Substitutions in an antibody against a Sulfurimonas DUF493 protein

The target was a DUF493 domain-containing protein from Sulfurimonas sp., and the binder was an antibody Fv. Each chain is numbered sequentially, not by an antibody numbering scheme.

Target sequence: MDAQVKSEEKYAKLSIAYEGKKESELVCSTVDKIIAKYDIQPLTYTCNISDTKNVMVIEYQDDADRVVGDIFEEIIKTLDIPICD

Starting heavy and light chains: VH: DVQLQESGPSLVKPSQTLSLTCSVTGDPSYVKILSWIRKFPGNRLEYMGFVNIDDYSLYNPSLKSRISITRDTSKNQYYLDLNSVTTEDTATYYCANMNLVYWGQGTLVTVSA VL: DIVLTQSPATLSVTPGNSVSLSCRASQSVRSFLHWYQQKSHESPRLLIKYSSKLESGIPSRFSGSGSGTDFTLSINSVETEDFGMYFCQQDSRILLTFGGGTKLEIK

Here is the predicted structure of the unmutated complex.
Amino acid sequence: MDAQVKSEEKYAKLSIAYEGKKESELVCSTVDKIIAKYDIQPLTYTCNISDTKNVMVIEYQDDADRVVGDIFEEIIKTLDIPICD
Amino acid sequence: DVQLQESGPSLVKPSQTLSLTCSVTGDPSYVKILSWIRKFPGNRLEYMGFVNIDDYSLYNPSLKSRISITRDTSKNQYYLDLNSVTTEDTATYYCANMNLVYWGQGTLVTVSA
Amino acid sequence: DIVLTQSPATLSVTPGNSVSLSCRASQSVRSFLHWYQQKSHESPRLLIKYSSKLESGIPSRFSGSGSGTDFTLSINSVETEDFGMYFCQQDSRILLTFGGGTKLEIK
Repeated sequence: MDAQVKSEEKYAKLSIAYEGKKESELVCSTVDKIIAKYDIQPLTYTCNISDTKNVMVIEYQDDADRVVGDIFEEIIKTLDIPICD
Repeated sequence: DVQLQESGPSLVKPSQTLSLTCSVTGDPSYVKILSWIRKFPGNRLEYMGFVNIDDYSLYNPSLKSRISITRDTSKNQYYLDLNSVTTEDTATYYCANMNLVYWGQGTLVTVSA
Repeated sequence: DIVLTQSPATLSVTPGNSVSLSCRASQSVRSFLHWYQQKSHESPRLLIKYSSKLESGIPSRFSGSGSGTDFTLSINSVETEDFGMYFCQQDSRILLTFGGGTKLEIK
């Protein structure tokens, strides 16, 4: 399970690559629970790379960049993912 | 400050492709994900889809393989192509940012023989 | 898809009176419901975000409430510039969807 963060002015994206049914359930439930704690809503969707490989994408476009950083950090820490740019 | 402006033909014949351009002027950092929305006669709004900064597009399933949303970052332009149009595609077409805060003026497209 | 049902379809009001507009979602959208105003020949204008948060520059006579499936936009002491169409919109799940609209008109 891997993650990548992309940030630009007024924009941030977290991409989470996962594989298999167990990881899919963990990623979906974790993202949903953490996003629900906050008053800003991302654009969230899943790209199916293969039958077993998926990427969940969470995109924010707003001036709330400090809050978005906290959201992404909480997701990454809860999923126990090392981050590489 | 940012401005969005739709352009393209106002009349398209059935079975042809509707092609529109959204031009972004001012600060492009306000538009990282570009969406297309249309308003039908009778005031029904429909979200058509988006393209993001990595050229990934996601579309309303009702439009399936008829729709393409693309961009040219060197021109700060975004494009909508809708294939095989019918009179049911007659609508005012808008481009907007992800949060639907910044909207273009809208352009009316009539599909008529 | 999440269906948003707005009622009434048309609301006639004398300026100075107060009104409430309803939006009901087919499933819970929690607080991720937004309200737009659209006047003739204009683009939609965001009024209320996240059910109850007033957008910057919008008059305080506009307010919103609700969560889950039932939402209300209230206009206290309607002014002549308030006549037009009002739409609710949800972004709780992709696809983003809009209500059918309420037309606010002079009585």

The site spanned several target strands, their adjoining loops and a helix. The heavy chain covered target L43, Y45, E59 and Q61 and the charged stretch from K6 to K13, while the light chain met target A36 and the D39 to Q41 loop. Every structure and binding outcome here comes from computation, not experiment. Each mutant was compared with the parent, the best design so far.

The first mutant combined heavy S29A/Y30H/Y56D with light Y50P, and its predicted effect was negative. No reliable pose emerged. In the parent, heavy S29 and Y30 lay against target E9 and K10, heavy Y56 against target Y45 and C47, and light Y50 along the target D39 to Q41 loop. Losing so much aromatic surface may have hurt, but no single substitution could be blamed.

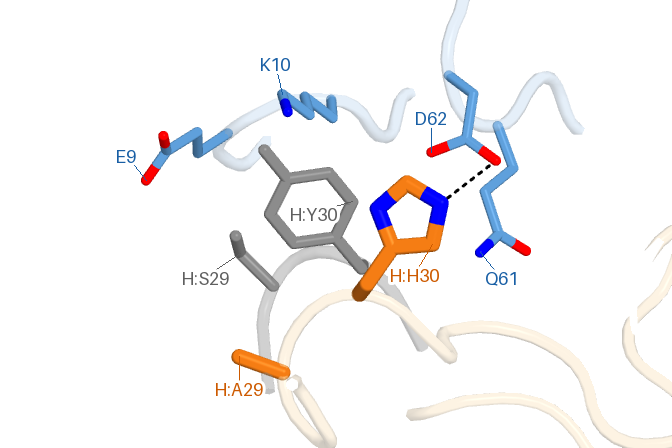
Heavy Y30H and S29A near target E9, K10, Q61 and D62, with old side chains gray, new ones orange and target residues blue. In every panel, a dashed line is a polar contact in that particular model; the description keeps to bonds found in a majority of the models.

Heavy I33P/N52V/Y56L with light Y50I had a strongly negative predicted effect, again without a dependable pose. Heavy I33 had hydrogen-bonded through its backbone to target Q61, and heavy N52 had bonded to target Y45 and E59. Proline lacks a backbone NH and valine a polar side chain, so either could have contributed, as could losing both tyrosines.

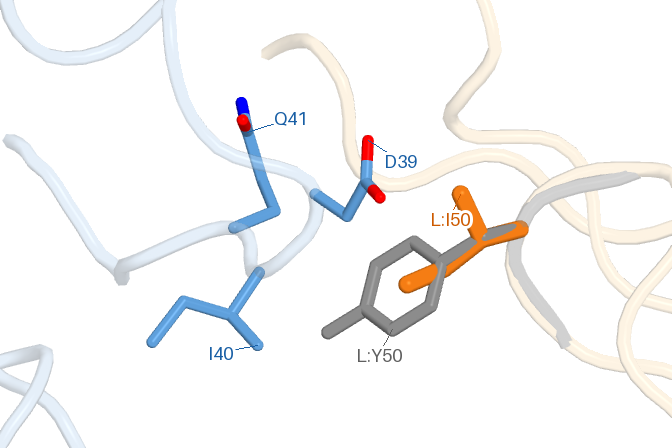
Light Y50I, laid onto the parent's pose, beside target D39, I40 and Q41.

For light R30D alone, the predicted effect was strongly negative. The CDR-L1 arginine had rested against target A36, whereas the mutant could not be placed with confidence. Aspartate is short and would bring negative charge near target D32, which may suit this helix poorly.

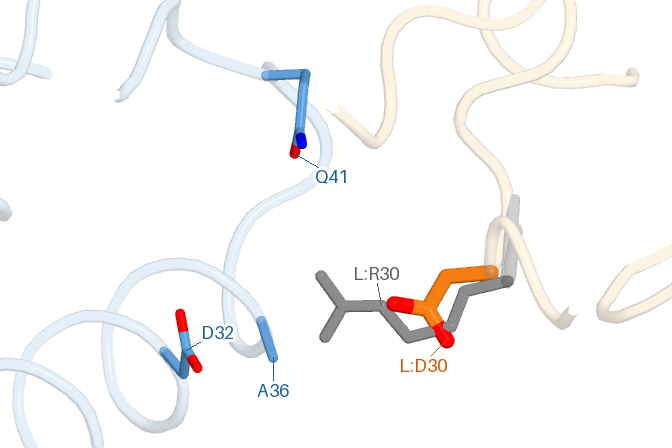
Light R30D, laid onto the parent's pose, near target D32, A36 and Q41.

Heavy Y56F was essentially neutral in the prediction, and the parent stayed. Phenylalanine covered target Y45 and C47 just as tyrosine had, suggesting that this CDR-H2 position had little use for the hydroxyl.

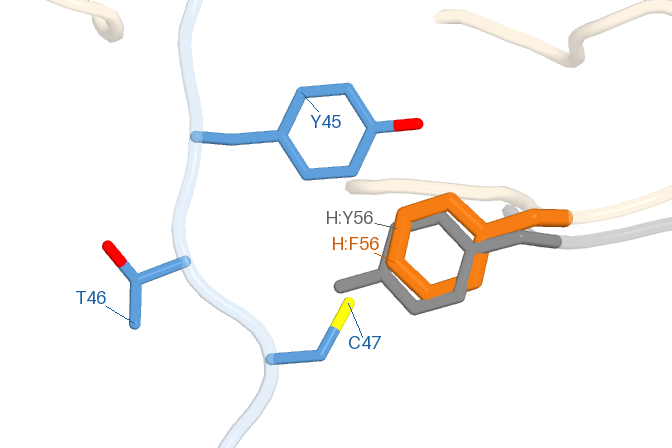
Heavy Y56F beside target Y45, T46 and C47.

Light D91R had a positive predicted effect and became the parent. The CDR-L3 aspartate had touched target Q41 and bonded to it through its own backbone. Arginine kept both interactions and added a hydrogen bond to the Q41 backbone. Its reach and hydrogen-bond donors plausibly suited this loop, although light Y50 and K53 lost their packing against target D39.

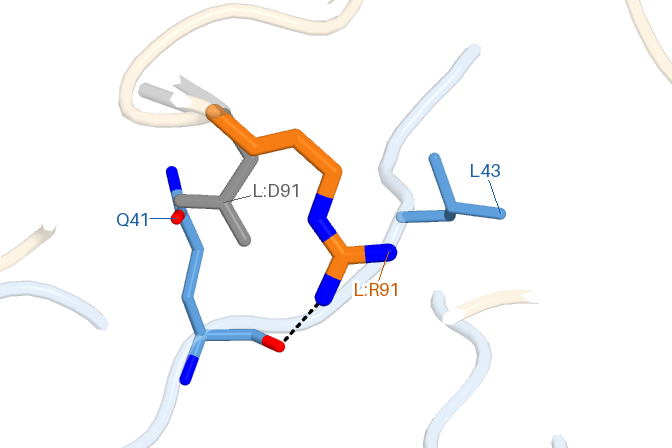
Light D91R beside target Q41 and L43.

The predicted effect of heavy K32R/N52R/I53T with light S92W was strongly negative, and the pose was uncertain. Heavy K32 had formed a salt bridge with target E8, heavy N52 had bonded to target Y45 and E59, and heavy I53 had touched target E8 and Y11. Light S92 had only grazed target Q41. Crowding by the larger replacements was one possible cause.

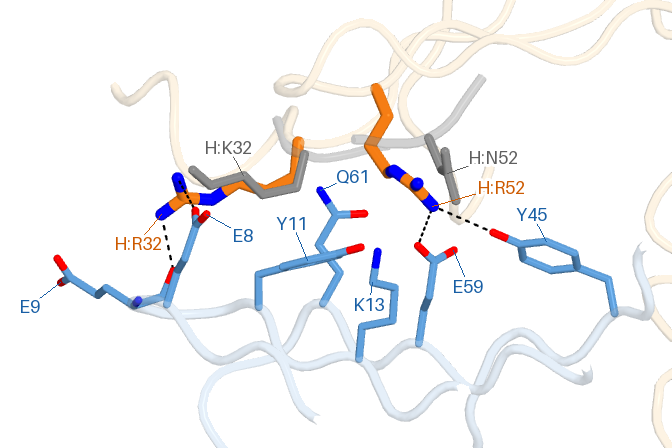
Heavy K32R and N52R among target E8, E9, Y11, K13, Y45, E59 and Q61.

With light I94S, the predicted effect was positive, and the substitution was carried forward. Isoleucine had leaned on target Y45. Serine gave that up for a backbone-to-backbone hydrogen bond with target T44, and light Y50 regained contact with target D39. A smaller side chain may have let CDR-L3 approach the edge of the target strand.

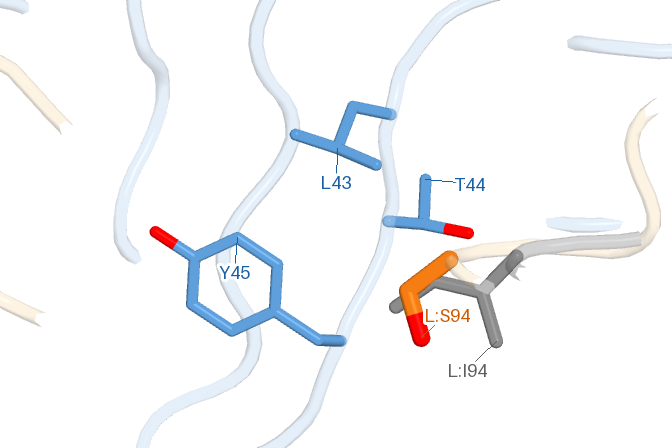
Light I94S beside target L43, T44 and Y45.

Light R91F gave a negative predicted effect. In this parent, arginine touched target L43 and bonded through its backbone to target Q41. Phenylalanine lay against target Q41, P42 and L43 but lost that bond, while light R30 and F32 shifted toward target D32 and I35. Broader hydrophobic contact apparently did not make up for the altered fit.

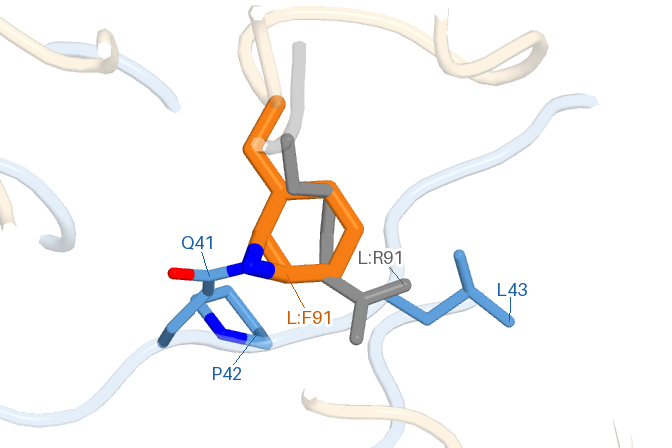
Light R91F beside target Q41, P42 and L43.

Combining heavy D27N/S29N with light F32G/S94G produced a strongly negative predicted effect. Heavy N27 removed a like-charge pairing with target E9 but made no lasting contact. Heavy N29 only brushed target E9 and Q61, where serine had packed and bonded. Light G94 kept the bond to target T44, but light G32 scarcely reached target Q41, which also lost hydrogen bonds with light Y50 and R91. That loosening may have outweighed any charge relief.

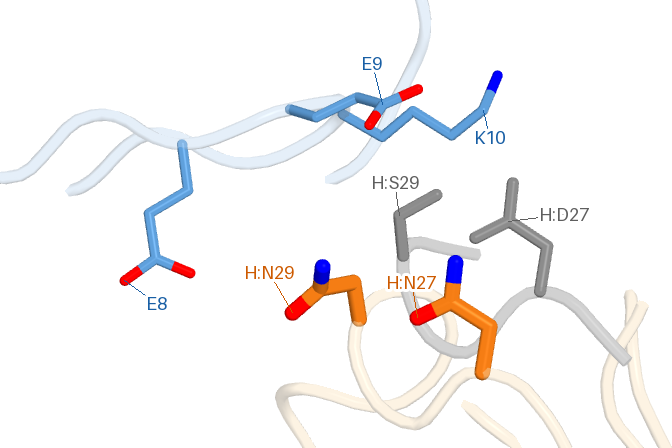
Heavy S29N and D27N near target E8, E9 and K10.

Heavy S29N/Y30Q/I33L with light F32M was also strongly negative in the prediction. Heavy N29 bonded to target E9 instead of Q61, while heavy Q30 left target K10 and made a backbone bond to Q61. Heavy L33 kept target L43 and also bonded to Q61, but lost target Y11 and E59. Light M32 moved from target Q41 to D32 and I35. New salt bridges, from heavy D27 to target K10 and light R30 to target D32, evidently did not compensate.

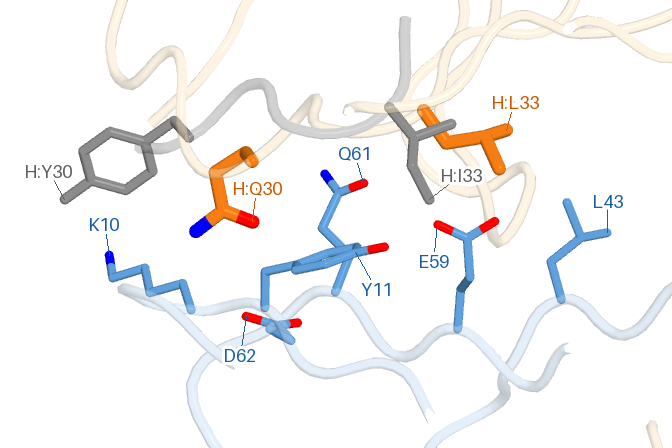
Heavy I33L and Y30Q near target K10, Y11, L43, E59, Q61 and D62.

Heavy M98W by itself had a strongly negative predicted effect. The CDR-H3 methionine had fitted against target L43, Y60 and Q61, while tryptophan reached only L43. Heavy S29 and I33 lost contact with target E9 and Y11, respectively, and heavy D54 came close to the like-charged target E59. The rigid ring probably could not settle where a flexible chain had.

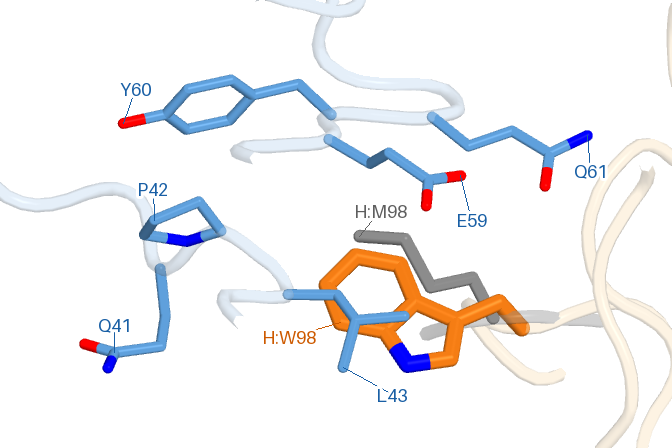
Heavy M98W among target Q41, P42, L43, E59, Y60 and Q61.

The prediction for heavy Y56W was negative. Tryptophan retained target C47 but lost Y45, which both tyrosine and phenylalanine had reached. The light K53 salt bridge to target D39 and the light S94 bond to target T44 also disappeared, suggesting that the larger ring disturbed the whole Fv's seating.

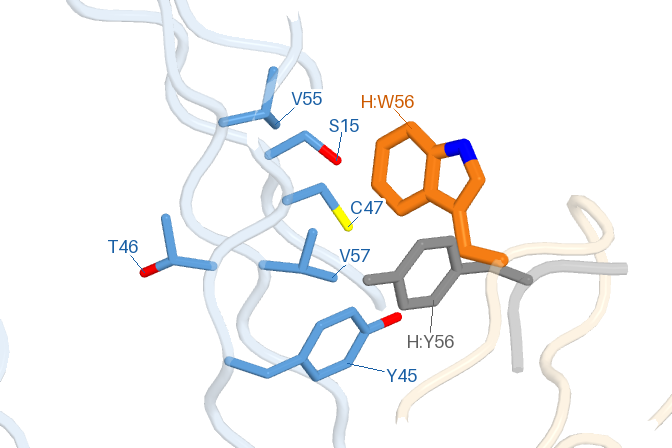
Heavy Y56W near target S15, Y45, T46, C47, V55 and V57.

Heavy K32Y/M98R with light R91D/R93G had a negative predicted effect, and the pose shifted. Heavy Y32 replaced the salt bridge to target E8 with a hydrogen bond, and heavy R98 kept target Q61 but lost L43 and Y60. Light D91 and G93 only skimmed target Q41, whereas light R91 had bonded to it and light R93 had paired with target D32. Heavy D54 also lost its salt bridge to target K6. These losses could not be weighed separately.

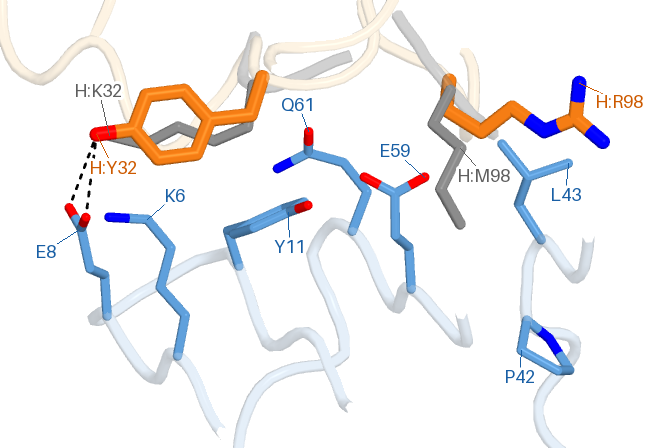
Heavy K32Y and M98R near target K6, E8, Y11, P42, L43, E59 and Q61.

On its own, heavy N52L was strongly negative in predicted effect and yielded no trustworthy pose. Leucine is similar in size to asparagine but cannot make its hydrogen bonds to target Y45 and E59. This pointed to a need for a compact polar group, consistent with the earlier mutants carrying valine or arginine here.

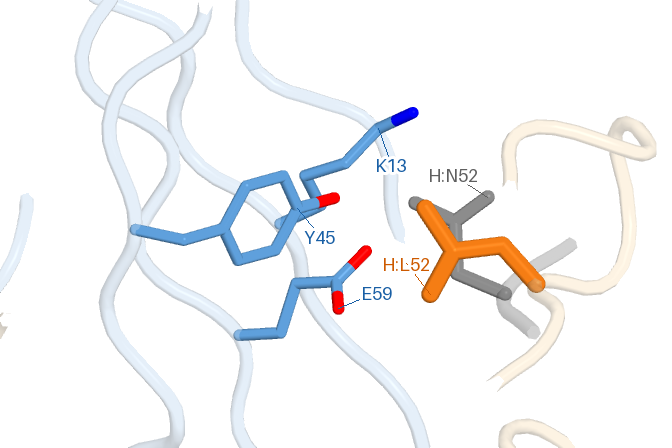
Heavy N52L beside target K13, Y45 and E59.

Heavy I53L/D55G/L58A with light R30Y had a positive predicted effect, and all were kept. Heavy L53 still touched target Y11, heavy position 55 had no steady contact either way, and heavy A58 gave up target Y45. Light Y30 rested on target A36 as arginine had, so positive charge seemed unnecessary there. Heavy M98 gained target P42 and light F32 gained target A36, but the contacts did not reveal which substitution helped.

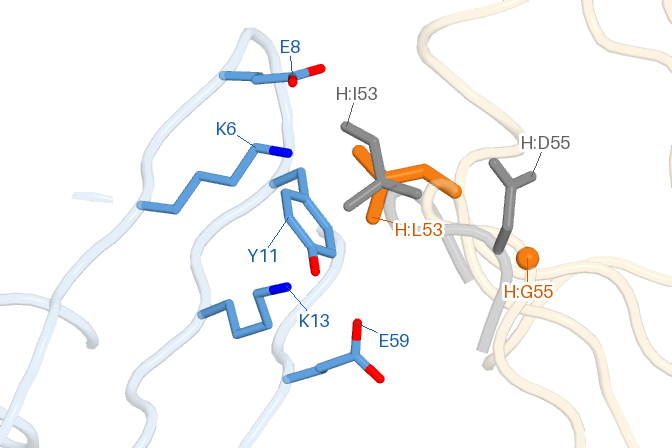
Heavy I53L and D55G near target K6, E8, Y11, K13 and E59.

For heavy I33L, now tested alone, the predicted effect was negative. Leucine kept target L43 but lost target E59 and the backbone bond to target Q61, while heavy M98 moved from target P42 toward E59 and Q61. Both mutants with leucine here lost the E59 contact, suggesting that isoleucine's branching fitted better.

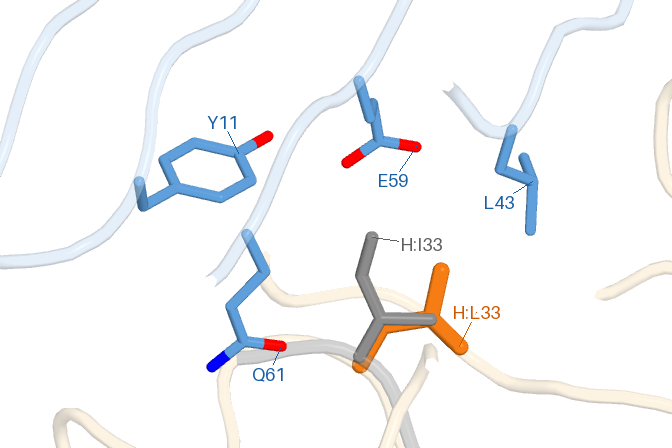
Heavy I33L beside target Y11, L43, E59 and Q61.

Heavy F50Y came out negative in the prediction. Phenylalanine had spanned target L43 and Y45, but tyrosine touched only L43. Its hydroxyl gained no hydrogen bond to the target and may have displaced the ring.

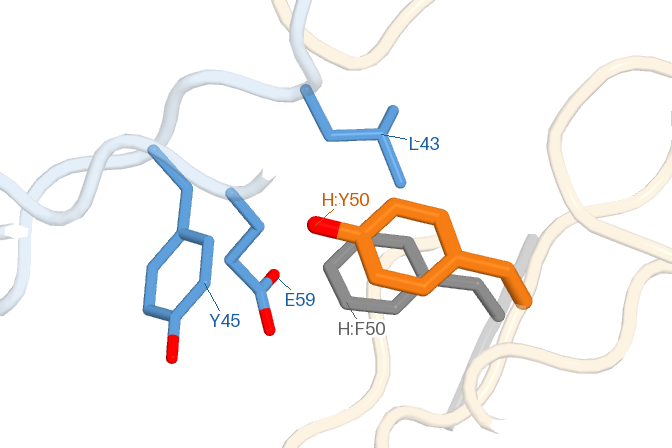
Heavy F50Y beside target L43, Y45 and E59.

The best design carried heavy I53L/D55G/L58A and light R30Y/D91R/I94S. Its modelled interface was confident, and it was predicted to bind far better than the starting Fv.

Final heavy and light chains: VH: DVQLQESGPSLVKPSQTLSLTCSVTGDPSYVKILSWIRKFPGNRLEYMGFVNLDGYSAYNPSLKSRISITRDTSKNQYYLDLNSVTTEDTATYYCANMNLVYWGQGTLVTVSA VL: DIVLTQSPATLSVTPGNSVSLSCRASQSVYSFLHWYQQKSHESPRLLIKYSSKLESGIPSRFSGSGSGTDFTLSINSVETEDFGMYFCQQRSRSLLTFGGGTKLEIK

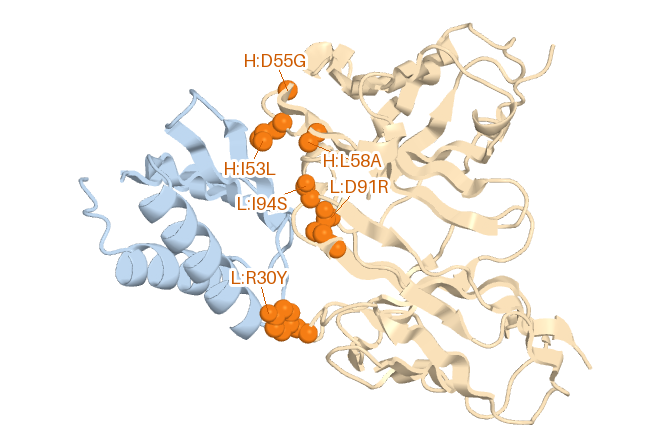
The final complex, with the target pale blue, the binder pale orange and side chains that differ from the start shown as orange spheres.

For this target, the predictions favored a closely fitted heavy chain around target L43, Y45 and E59: isoleucine at heavy 33, phenylalanine at 50, asparagine at 52, tyrosine or phenylalanine at 56 and flexible methionine at 98. Heavy CDR-H1 backbone bonds to target Q61 persisted in the best design, as did salt bridges from heavy K32 to target E8 and heavy D54 to target K6 and K13, though none was tested alone.

On the light chain, they favored arginine at 91 beside target Q41 and a small serine at 94 bonding to the target T44 backbone. Light F32 and Y50 flanked the target helix and loop, light K53 and R93 paired with target D39 and D32, and either arginine or tyrosine served at light 30. The predictions argued against aspartate at light 30, phenylalanine at light 91, leucine at heavy 33 or 52, an added hydroxyl at heavy 50, and tryptophan at heavy 56 or 98.